Client: The target is a bacterial RibD C-terminal domain protein.

Target sequence: MQVFLIAAMTLDGYIARSALERSFDWTTPEDKVFYISKIKEAMHMVLGSTTLKTFSRFPRGMTCYIYTRHPENFSSEGLSSAATFEPTNESPQALVKRLAAAGVEKLAICGGATIYSQFLQAGVVNKLYLTIEPILFGQGVRLFSGESLEQRLQLVKSEKMNETGTVLVEYDVLGIQPSDG

Starting minibinder: MSKEQKEALEFFQEKADELYDLYDAGQHQKYIIKLKKIKWKEKGNKKLVKVIEKQIKENEKIIKVIEKQIEETDKVIDALTGKKSKKDPGYARN

In silico complex, binder last:
Amino acid sequence: MQVFLIAAMTLDGYIARSALERSFDWTTPEDKVFYISKIKEAMHMVLGSTTLKTFSRFPRGMTCYIYTRHPENFSSEGLSSAATFEPTNESPQALVKRLAAAGVEKLAICGGATIYSQFLQAGVVNKLYLTIEPILFGQGVRLFSGESLEQRLQLVKSEKMNETGTVLVEYDVLGIQPSDG
Amino acid sequence: MSKEQKEALEFFQEKADELYDLYDAGQHQKYIIKLKKIKWKEKGNKKLVKVIEKQIKENEKIIKVIEKQIEETDKVIDALTGKKSKKDPGYARN
Repeated sequence: MQVFLIAAMTLDGYIARSALERSFDWTTPEDKVFYISKIKEAMHMVLGSTTLKTFSRFPRGMTCYIYTRHPENFSSEGLSSAATFEPTNESPQALVKRLAAAGVEKLAICGGATIYSQFLQAGVVNKLYLTIEPILFGQGVRLFSGESLEQRLQLVKSEKMNETGTVLVEYDVLGIQPSDG
Repeated sequence: MSKEQKEALEFFQEKADELYDLYDAGQHQKYIIKLKKIKWKEKGNKKLVKVIEKQIKENEKIIKVIEKQIEETDKVIDALTGKKSKKDPGYARN
């Protein structure tokens, strides 16, 4: 199963000005179009509960795995009827194992920052799609936070997306091979 | 809500969903065409860039037609529910 992380960031590595920033009004339309195409390829996406609040529309048939400390308190009332919402507090490894056994082919890790960090640190992300916007924040919410992490990457593709210089980079995540069997 | 009103609401809600799929496909095609424009502009092929610009403009006309159909479908949904349709801010990235 492919587990890909998809994010837009500033050239200096920020995904938001602050933790309360709900809108990415600094990103470009090309980023949004690419993002939509990738989540539609997967039809399975992981979201933090705070990030879920910023969505009003989901592709028909999408399954959304909503990370919350208290799944028993989750309500789908007021959410789109076009998508399925599964609240969870499973470890990233447990979720990935369960979805692979269910025949899911692709899983999109869609943030926010806590979710990006948890899935990267779990070692389950095998692909990155990063849109780098030609802007600097100097401070804000980083894509990665928490414990020390060293992951080697192999560039698959880089592409200028527009005239202003938004750049898509696609990396395979090179990690320790599963040898536990 | 009557059975007939519920059936009509489901029909127009499904139509709106299909129109949003077409809108997303149109926007993706526009993006692909724009990438070709960037490539040929960097190669200095001014003639091909102009042809591609015309393709972008035709694609934008198609997107506009889809947008109008979404608006008209939302008006029917509003009439059936007695509510104004909310604007859809998209998939979290604005």

Consultant: All structures and binding effects here are computed, not measured.

Client: The first mutant swaps the binder's Glu18 to Gln. What happens?

Consultant: Computed binding is essentially unchanged, so the starting design remains the baseline. Glu18, in the binder's first helix, only grazes the target's Arg60, and Gln makes no lasting contact. The charge there seems to contribute little.

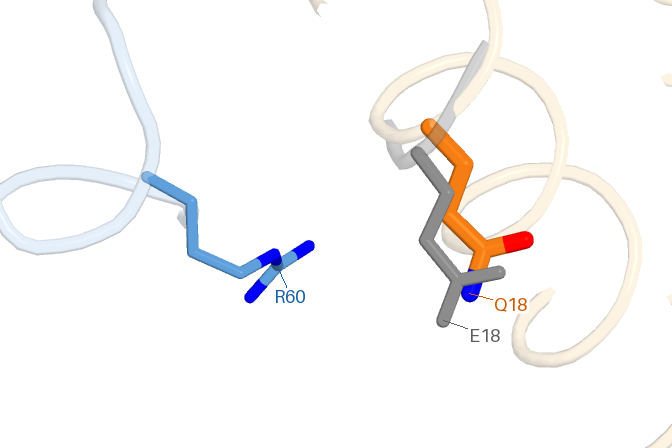
Glu18 to Gln near the target's Arg60, with the old side chain gray, the new one orange and target residues blue. Only one of the repeated predictions is pictured each time, with dashes for its possible hydrogen bonds; only those that persist from model to model count as bonds in the text.

Client: And Asp21 to Met, in the same helix?

Consultant: That is predicted to weaken binding sharply. Asp21 forms a salt bridge with the target's Lys40, which uncharged Met cannot do. The lost pairing is a plausible cause, though the mutant has no reliable pose to inspect.

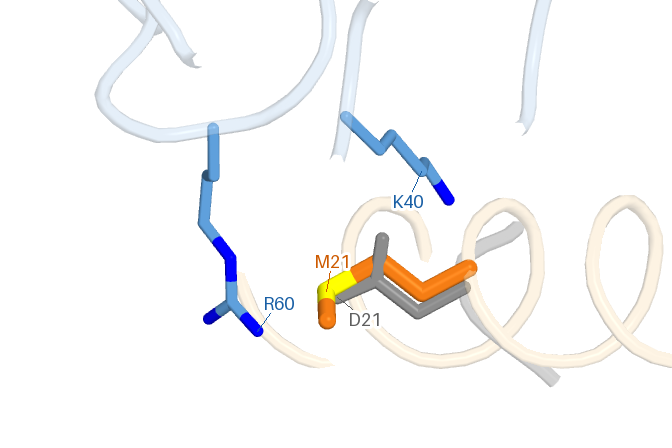
Asp21 to Met, laid onto the baseline pose, with the target's Lys40 and Arg60.

Client: What about Ile38 to Phe with Tyr91 to Arg?

Consultant: Predicted affinity is lower. The helical Ile38 rests against the target's Asn162, while Tyr91, in the binder's terminal loop, nestles among target residues including Tyr35, Ile36, Phe55 and Phe58. A charged Arg probably suits that oily patch poorly, but the pose is uncertain and either swap could be responsible.

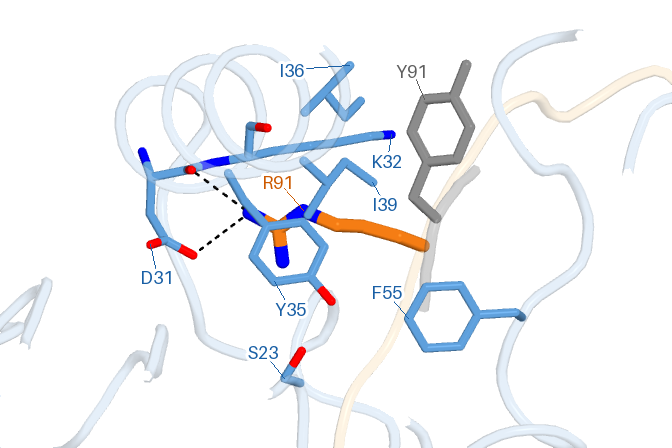
Tyr91 to Arg, with target residues including Tyr35, Ile36, Ile39 and Phe55.

Client: How does Asp17 to Tyr with Ala92 to Trp fare?

Consultant: Computed binding goes up, and this becomes the baseline. In the helix, Asp17 lies against the target's Arg60; Tyr keeps that contact, reaches Ala82 and hydrogen-bonds to Ser80. In the loop, Ala92 touches the target's Thr54, whereas Trp brushes Lys32, Tyr35, Thr54 and Phe55. The binder also gains salt bridges from Glu14 to the target's Arg60 and from Lys37 to its Glu163. The larger rings may cover more surface, but this mutant cannot separate their effects.

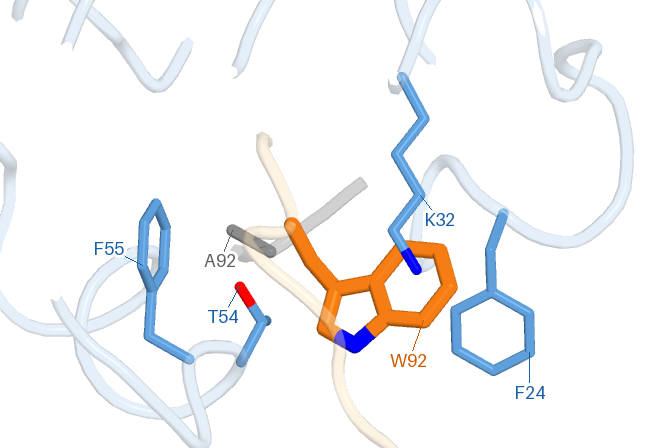
Ala92 to Trp, with the target's Phe24, Lys32, Thr54 and Phe55.

Client: Asp24 to Glu together with Gly90 to Tyr?

Consultant: The pair is predicted to weaken binding. In the helix, Glu24 preserves Asp's contact with the target's Ile36 and its salt bridge to Lys40. In the loop, Tyr90 leans on the target's Lys32 and Ile36, but the backbone hydrogen bonds from binder positions 88 and 90 to the target's Ser56 disappear. A disturbed loop may be the cost, although the longer Glu could contribute.

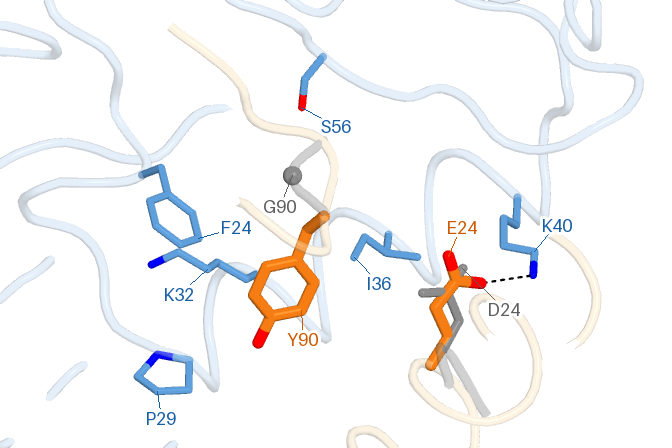
Gly90 to Tyr and Asp24 to Glu, with target residues including Lys32, Ile36, Lys40 and Ser56.

Client: And Gly90 to Asn alone?

Consultant: Predicted affinity is higher, so Asn90 joins the baseline. Like Gly, it makes a backbone hydrogen bond to the target's Ser56. Elsewhere, the binder's Trp92 settles against the target's Phe55 and Asp24 pairs with its Arg57, while some contacts lapse, including Tyr17's bond to Ser80. The benefit looks indirect, perhaps through the loop's shape.

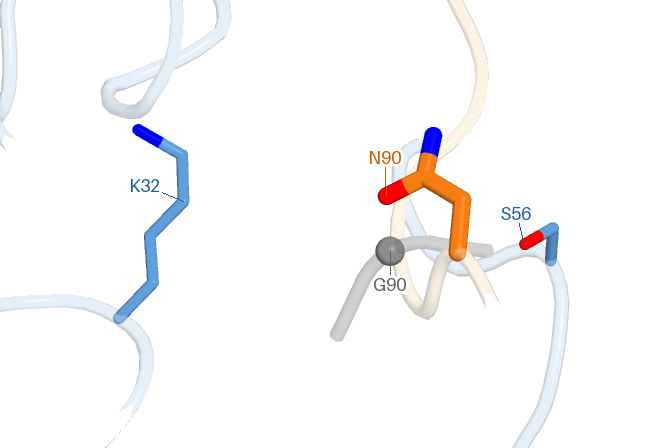
Gly90 to Asn, with the target's Lys32 and Ser56.

Client: What does Leu35 to Asn do?

Consultant: Computed binding goes down steeply. The helical Leu35 sits against Glu159 and Met161, at a target strand and the loop following it. Asn hydrogen-bonds to Glu159 but gives up that packing, apparently a poor trade.

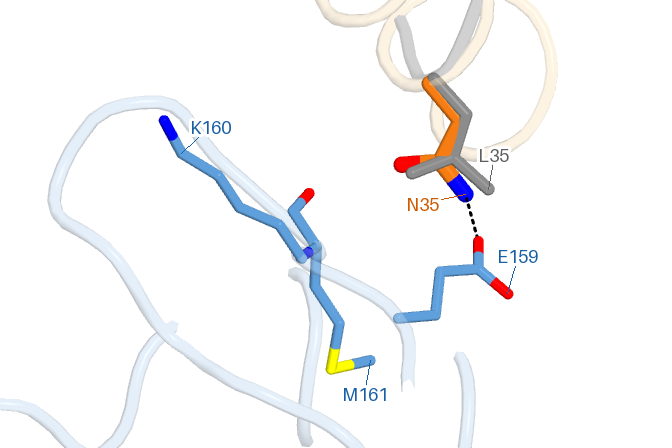
Leu35 to Asn, with the target's Glu159, Lys160 and Met161.

Client: How about Leu35 to Pro with Glu42 to Lys?

Consultant: Predicted affinity is much lower, and no dependable pose emerges. Pro removes the Leu side chain and tends to break helices. Glu42, further along the helix, lightly touches the target's Lys160, so Lys could bring repulsion. Either or both may matter.

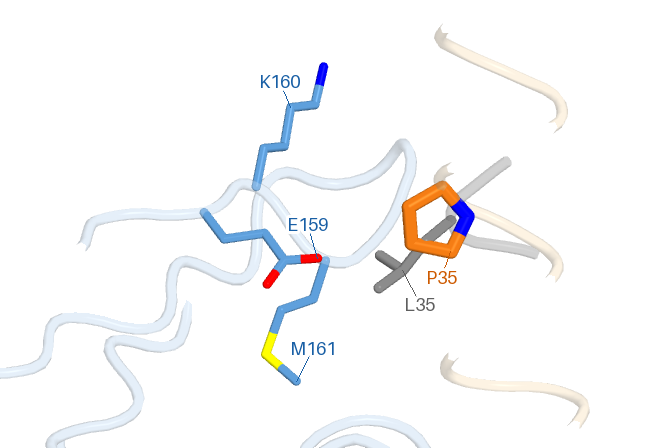
Leu35 to Pro, with the target's Glu159, Lys160 and Met161.

Client: What if Tyr17 goes back to Asp?

Consultant: That is predicted to weaken binding greatly. Asp forms a salt bridge with the target's Arg60 but loses Tyr's contact with Ala82. Meanwhile, the binder's Glu14 and Asp21 lose their bridges to Arg60, and Asp24 its bridge to Arg57. This isolates the value of Tyr17, whose ring may hold Arg60 where neighboring acids can reach it.

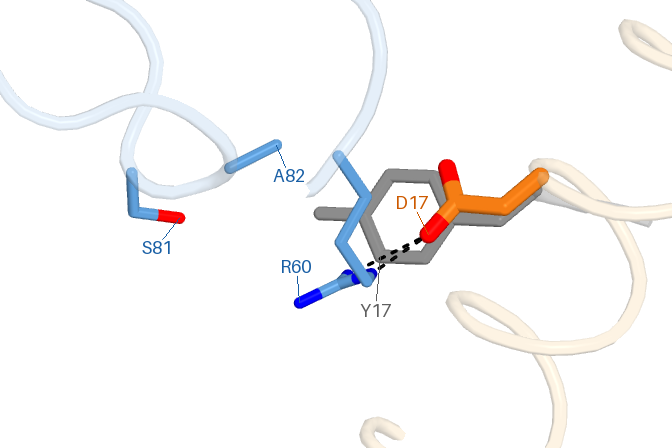
Tyr17 to Asp, with the target's Arg60, Ser81 and Ala82.

Client: And Tyr31 to Val?

Consultant: Computed binding goes down a long way. From the helix, Tyr31 spans the target's Glu30, Val33 and Met161, while Val finds no stable contact. The binder shifts, losing its salt bridges from Asp24 to the target's Lys40 and from Lys34 to its Glu30. The ring's reach seems to anchor the helix.

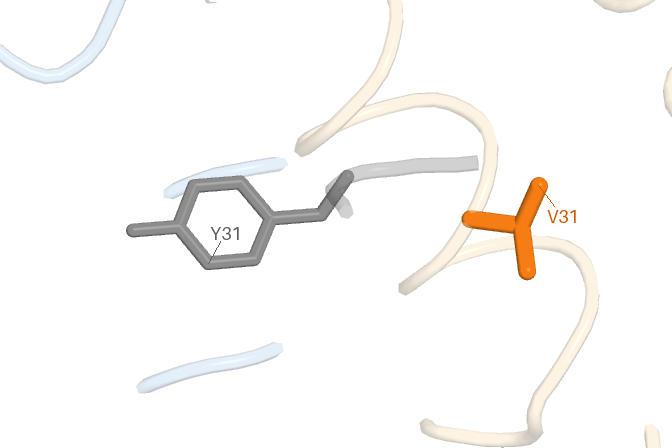
Tyr31 to Val, with the old binder laid onto the new pose and no target residue close enough to draw.

Client: What comes of His28 to Tyr with Pro89 to Leu?

Consultant: They are predicted to strengthen binding, and both enter the baseline. The helical His28 touches the target's Val33, and the longer Tyr also reaches Ser37 on that target helix. In the loop, Leu89 retains Pro's backbone hydrogen bond to the target's Arg57, while Trp92 gains packing against its Thr54. Better packing in either region could explain the gain.

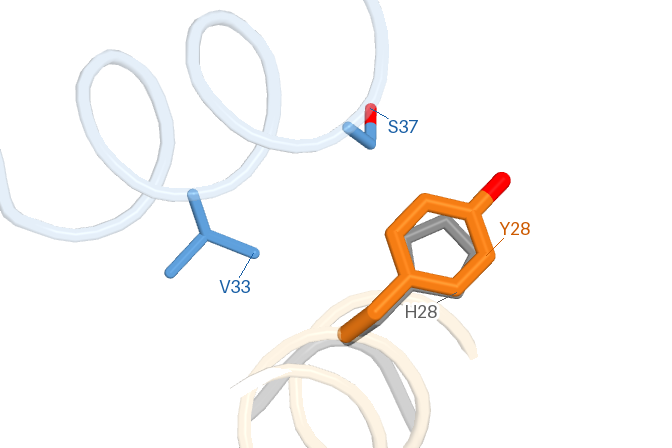
His28 to Tyr, with the target's Val33 and Ser37.

Client: Tyr28 to Phe with Ile38 to Asp?

Consultant: Predicted affinity is far lower. Phe retains the contacts with the target's Val33 and Ser37. Asp38, however, replaces packing on the target's Asn162 with a negative charge near its Glu163, and the binder's Lys34, Lys37 and Glu42 lose their salt bridges. Repulsion is the likelier cause, though neither swap appears alone.

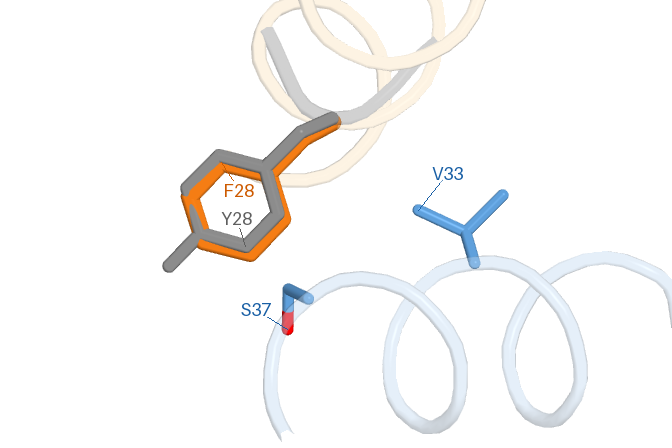
Tyr28 to Phe, with the target's Val33 and Ser37.

Client: What does Asp24 to Gln give?

Consultant: A large drop in computed binding. Asp24 bridges the target's Lys40 and Arg57, whereas neutral Gln merely skims its Ile36. The pose moves, and the binder's Tyr28 loses its packing. The negative charge appears to help position the helix.

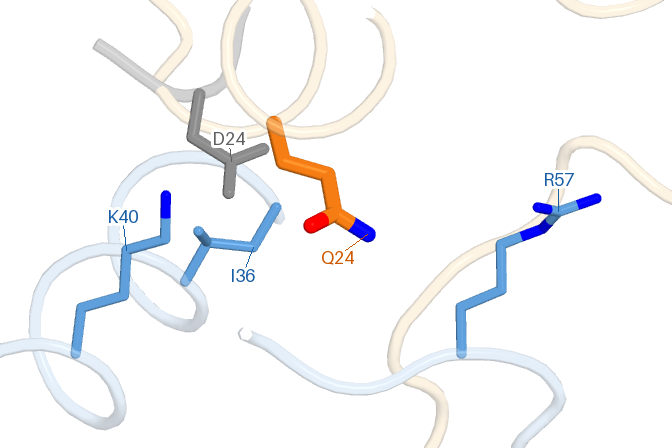
Asp24 to Gln, with the target's Ile36, Lys40 and Arg57.

Client: And Glu14 to Ala with Leu35 to Asn?

Consultant: Computed binding goes down. Ala14, in the helix, cannot keep Glu's salt bridge to the target's Arg60, and Asn35 again trades packing for a hydrogen bond to its Glu159. The decline is milder than with Asn35 alone, but the baseline differs, so that does not show that Ala helps.

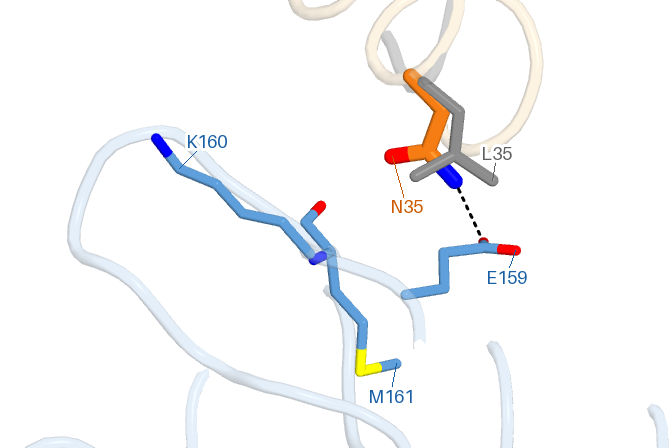
Leu35 to Asn, with the target's Glu159, Lys160 and Met161.

Client: How about Tyr17 to Asp with Leu89 to Asp?

Consultant: This mutant is predicted to weaken binding severely. Asp17 again pairs with the target's Arg60 and misses Ala82. Asp89 exchanges the backbone bond to the target's Arg57 for a salt bridge to Lys32. The pose shifts, and the binder's Glu14 and Asp24 lose their arginine partners. Asp17 alone is already costly in the predictions, so Asp89's share is unclear.

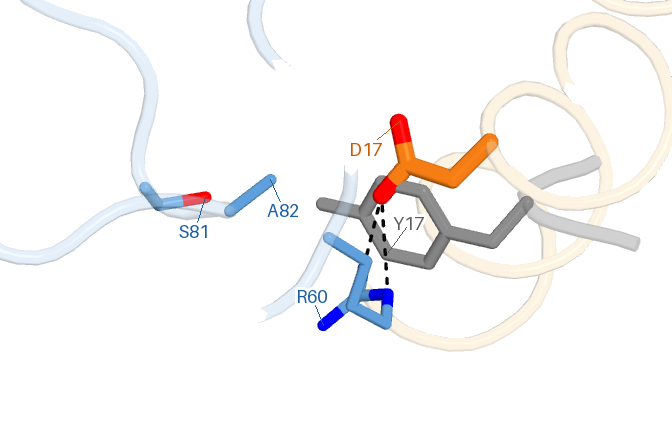
Tyr17 to Asp, with the target's Arg60, Ser81 and Ala82.

Client: And Leu89 to Arg?

Consultant: Predicted affinity is lower. Arg89 lies against the target's Arg22, bringing positive charges together. Its backbone bonds to the target's Ser56 instead of Arg57, and the binder's Tyr91 loses its hydrogen bonds to Ser56. Repulsion and a rearranged loop may both contribute.

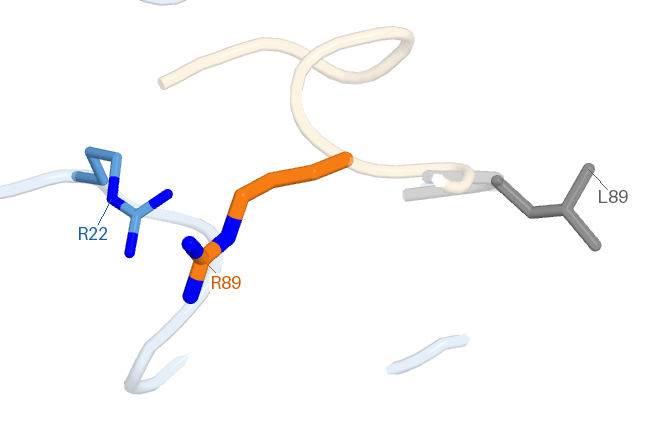
Leu89 to Arg, with the old binder laid onto the new pose, beside the target's Arg22.

Client: What about Leu35 to Tyr?

Consultant: Computed binding goes down heavily. Tyr touches and hydrogen-bonds to the target's Glu159 but loses Met161, and the binder's Glu42 loses its bridge to the target's Lys160. As with Asn, a hydrogen bond apparently cannot replace Leu's fit against Met161.

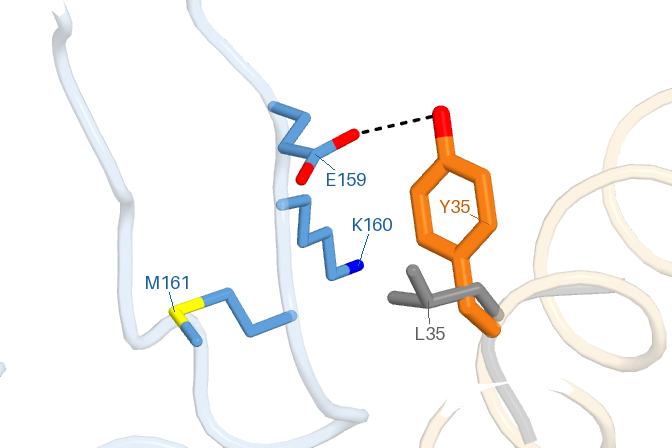
Leu35 to Tyr, with the target's Glu159, Lys160 and Met161.

Client: Which design is best overall?

Consultant: The baseline carrying Asp17 to Tyr, His28 to Tyr, Pro89 to Leu, Gly90 to Asn and Ala92 to Trp. Its predicted affinity is far higher than the starting design's, and its interface is confidently modelled.

Final sequence: MSKEQKEALEFFQEKAYELYDLYDAGQYQKYIIKLKKIKWKEKGNKKLVKVIEKQIKENEKIIKVIEKQIEETDKVIDALTGKKSKKDLNYWRN

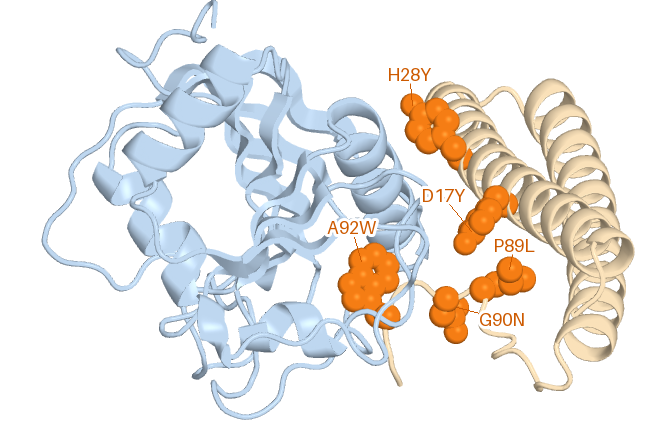
The final complex, with the target pale blue, the binder pale orange and side chains that differ from the start as orange spheres.

Client: So what does this target want from a binder?

Consultant: The predictions favor a helix that combines fitted packing with complementary charges. That means Tyr17 against the target's Arg60 and Ala82, Tyr31 across its Glu30, Val33 and Met161, and Leu35 against its Glu159 and Met161. Acids at binder positions 21 and 24 suit the target's Lys40 and nearby arginines. With less direct evidence, so do Glu14 by its Arg60, Tyr28 by its Val33, Ile38 by its Asn162 and lysines facing its Glu30 and Glu163.

In the binder's loop, they favor Leu89 and Asn90 bonding through their backbones to the target's Arg57 and Ser56, with aromatic Tyr91 and Trp92 covering the patch around its Ile36 and Phe55, though only Asn90's gain is isolated.

They argue against neutralizing Asp21 or Asp24, shrinking Tyr17 or Tyr31, trading Leu35's packing for a hydrogen bond, and placing like charges beside the target's Arg22 or, probably, its Glu163.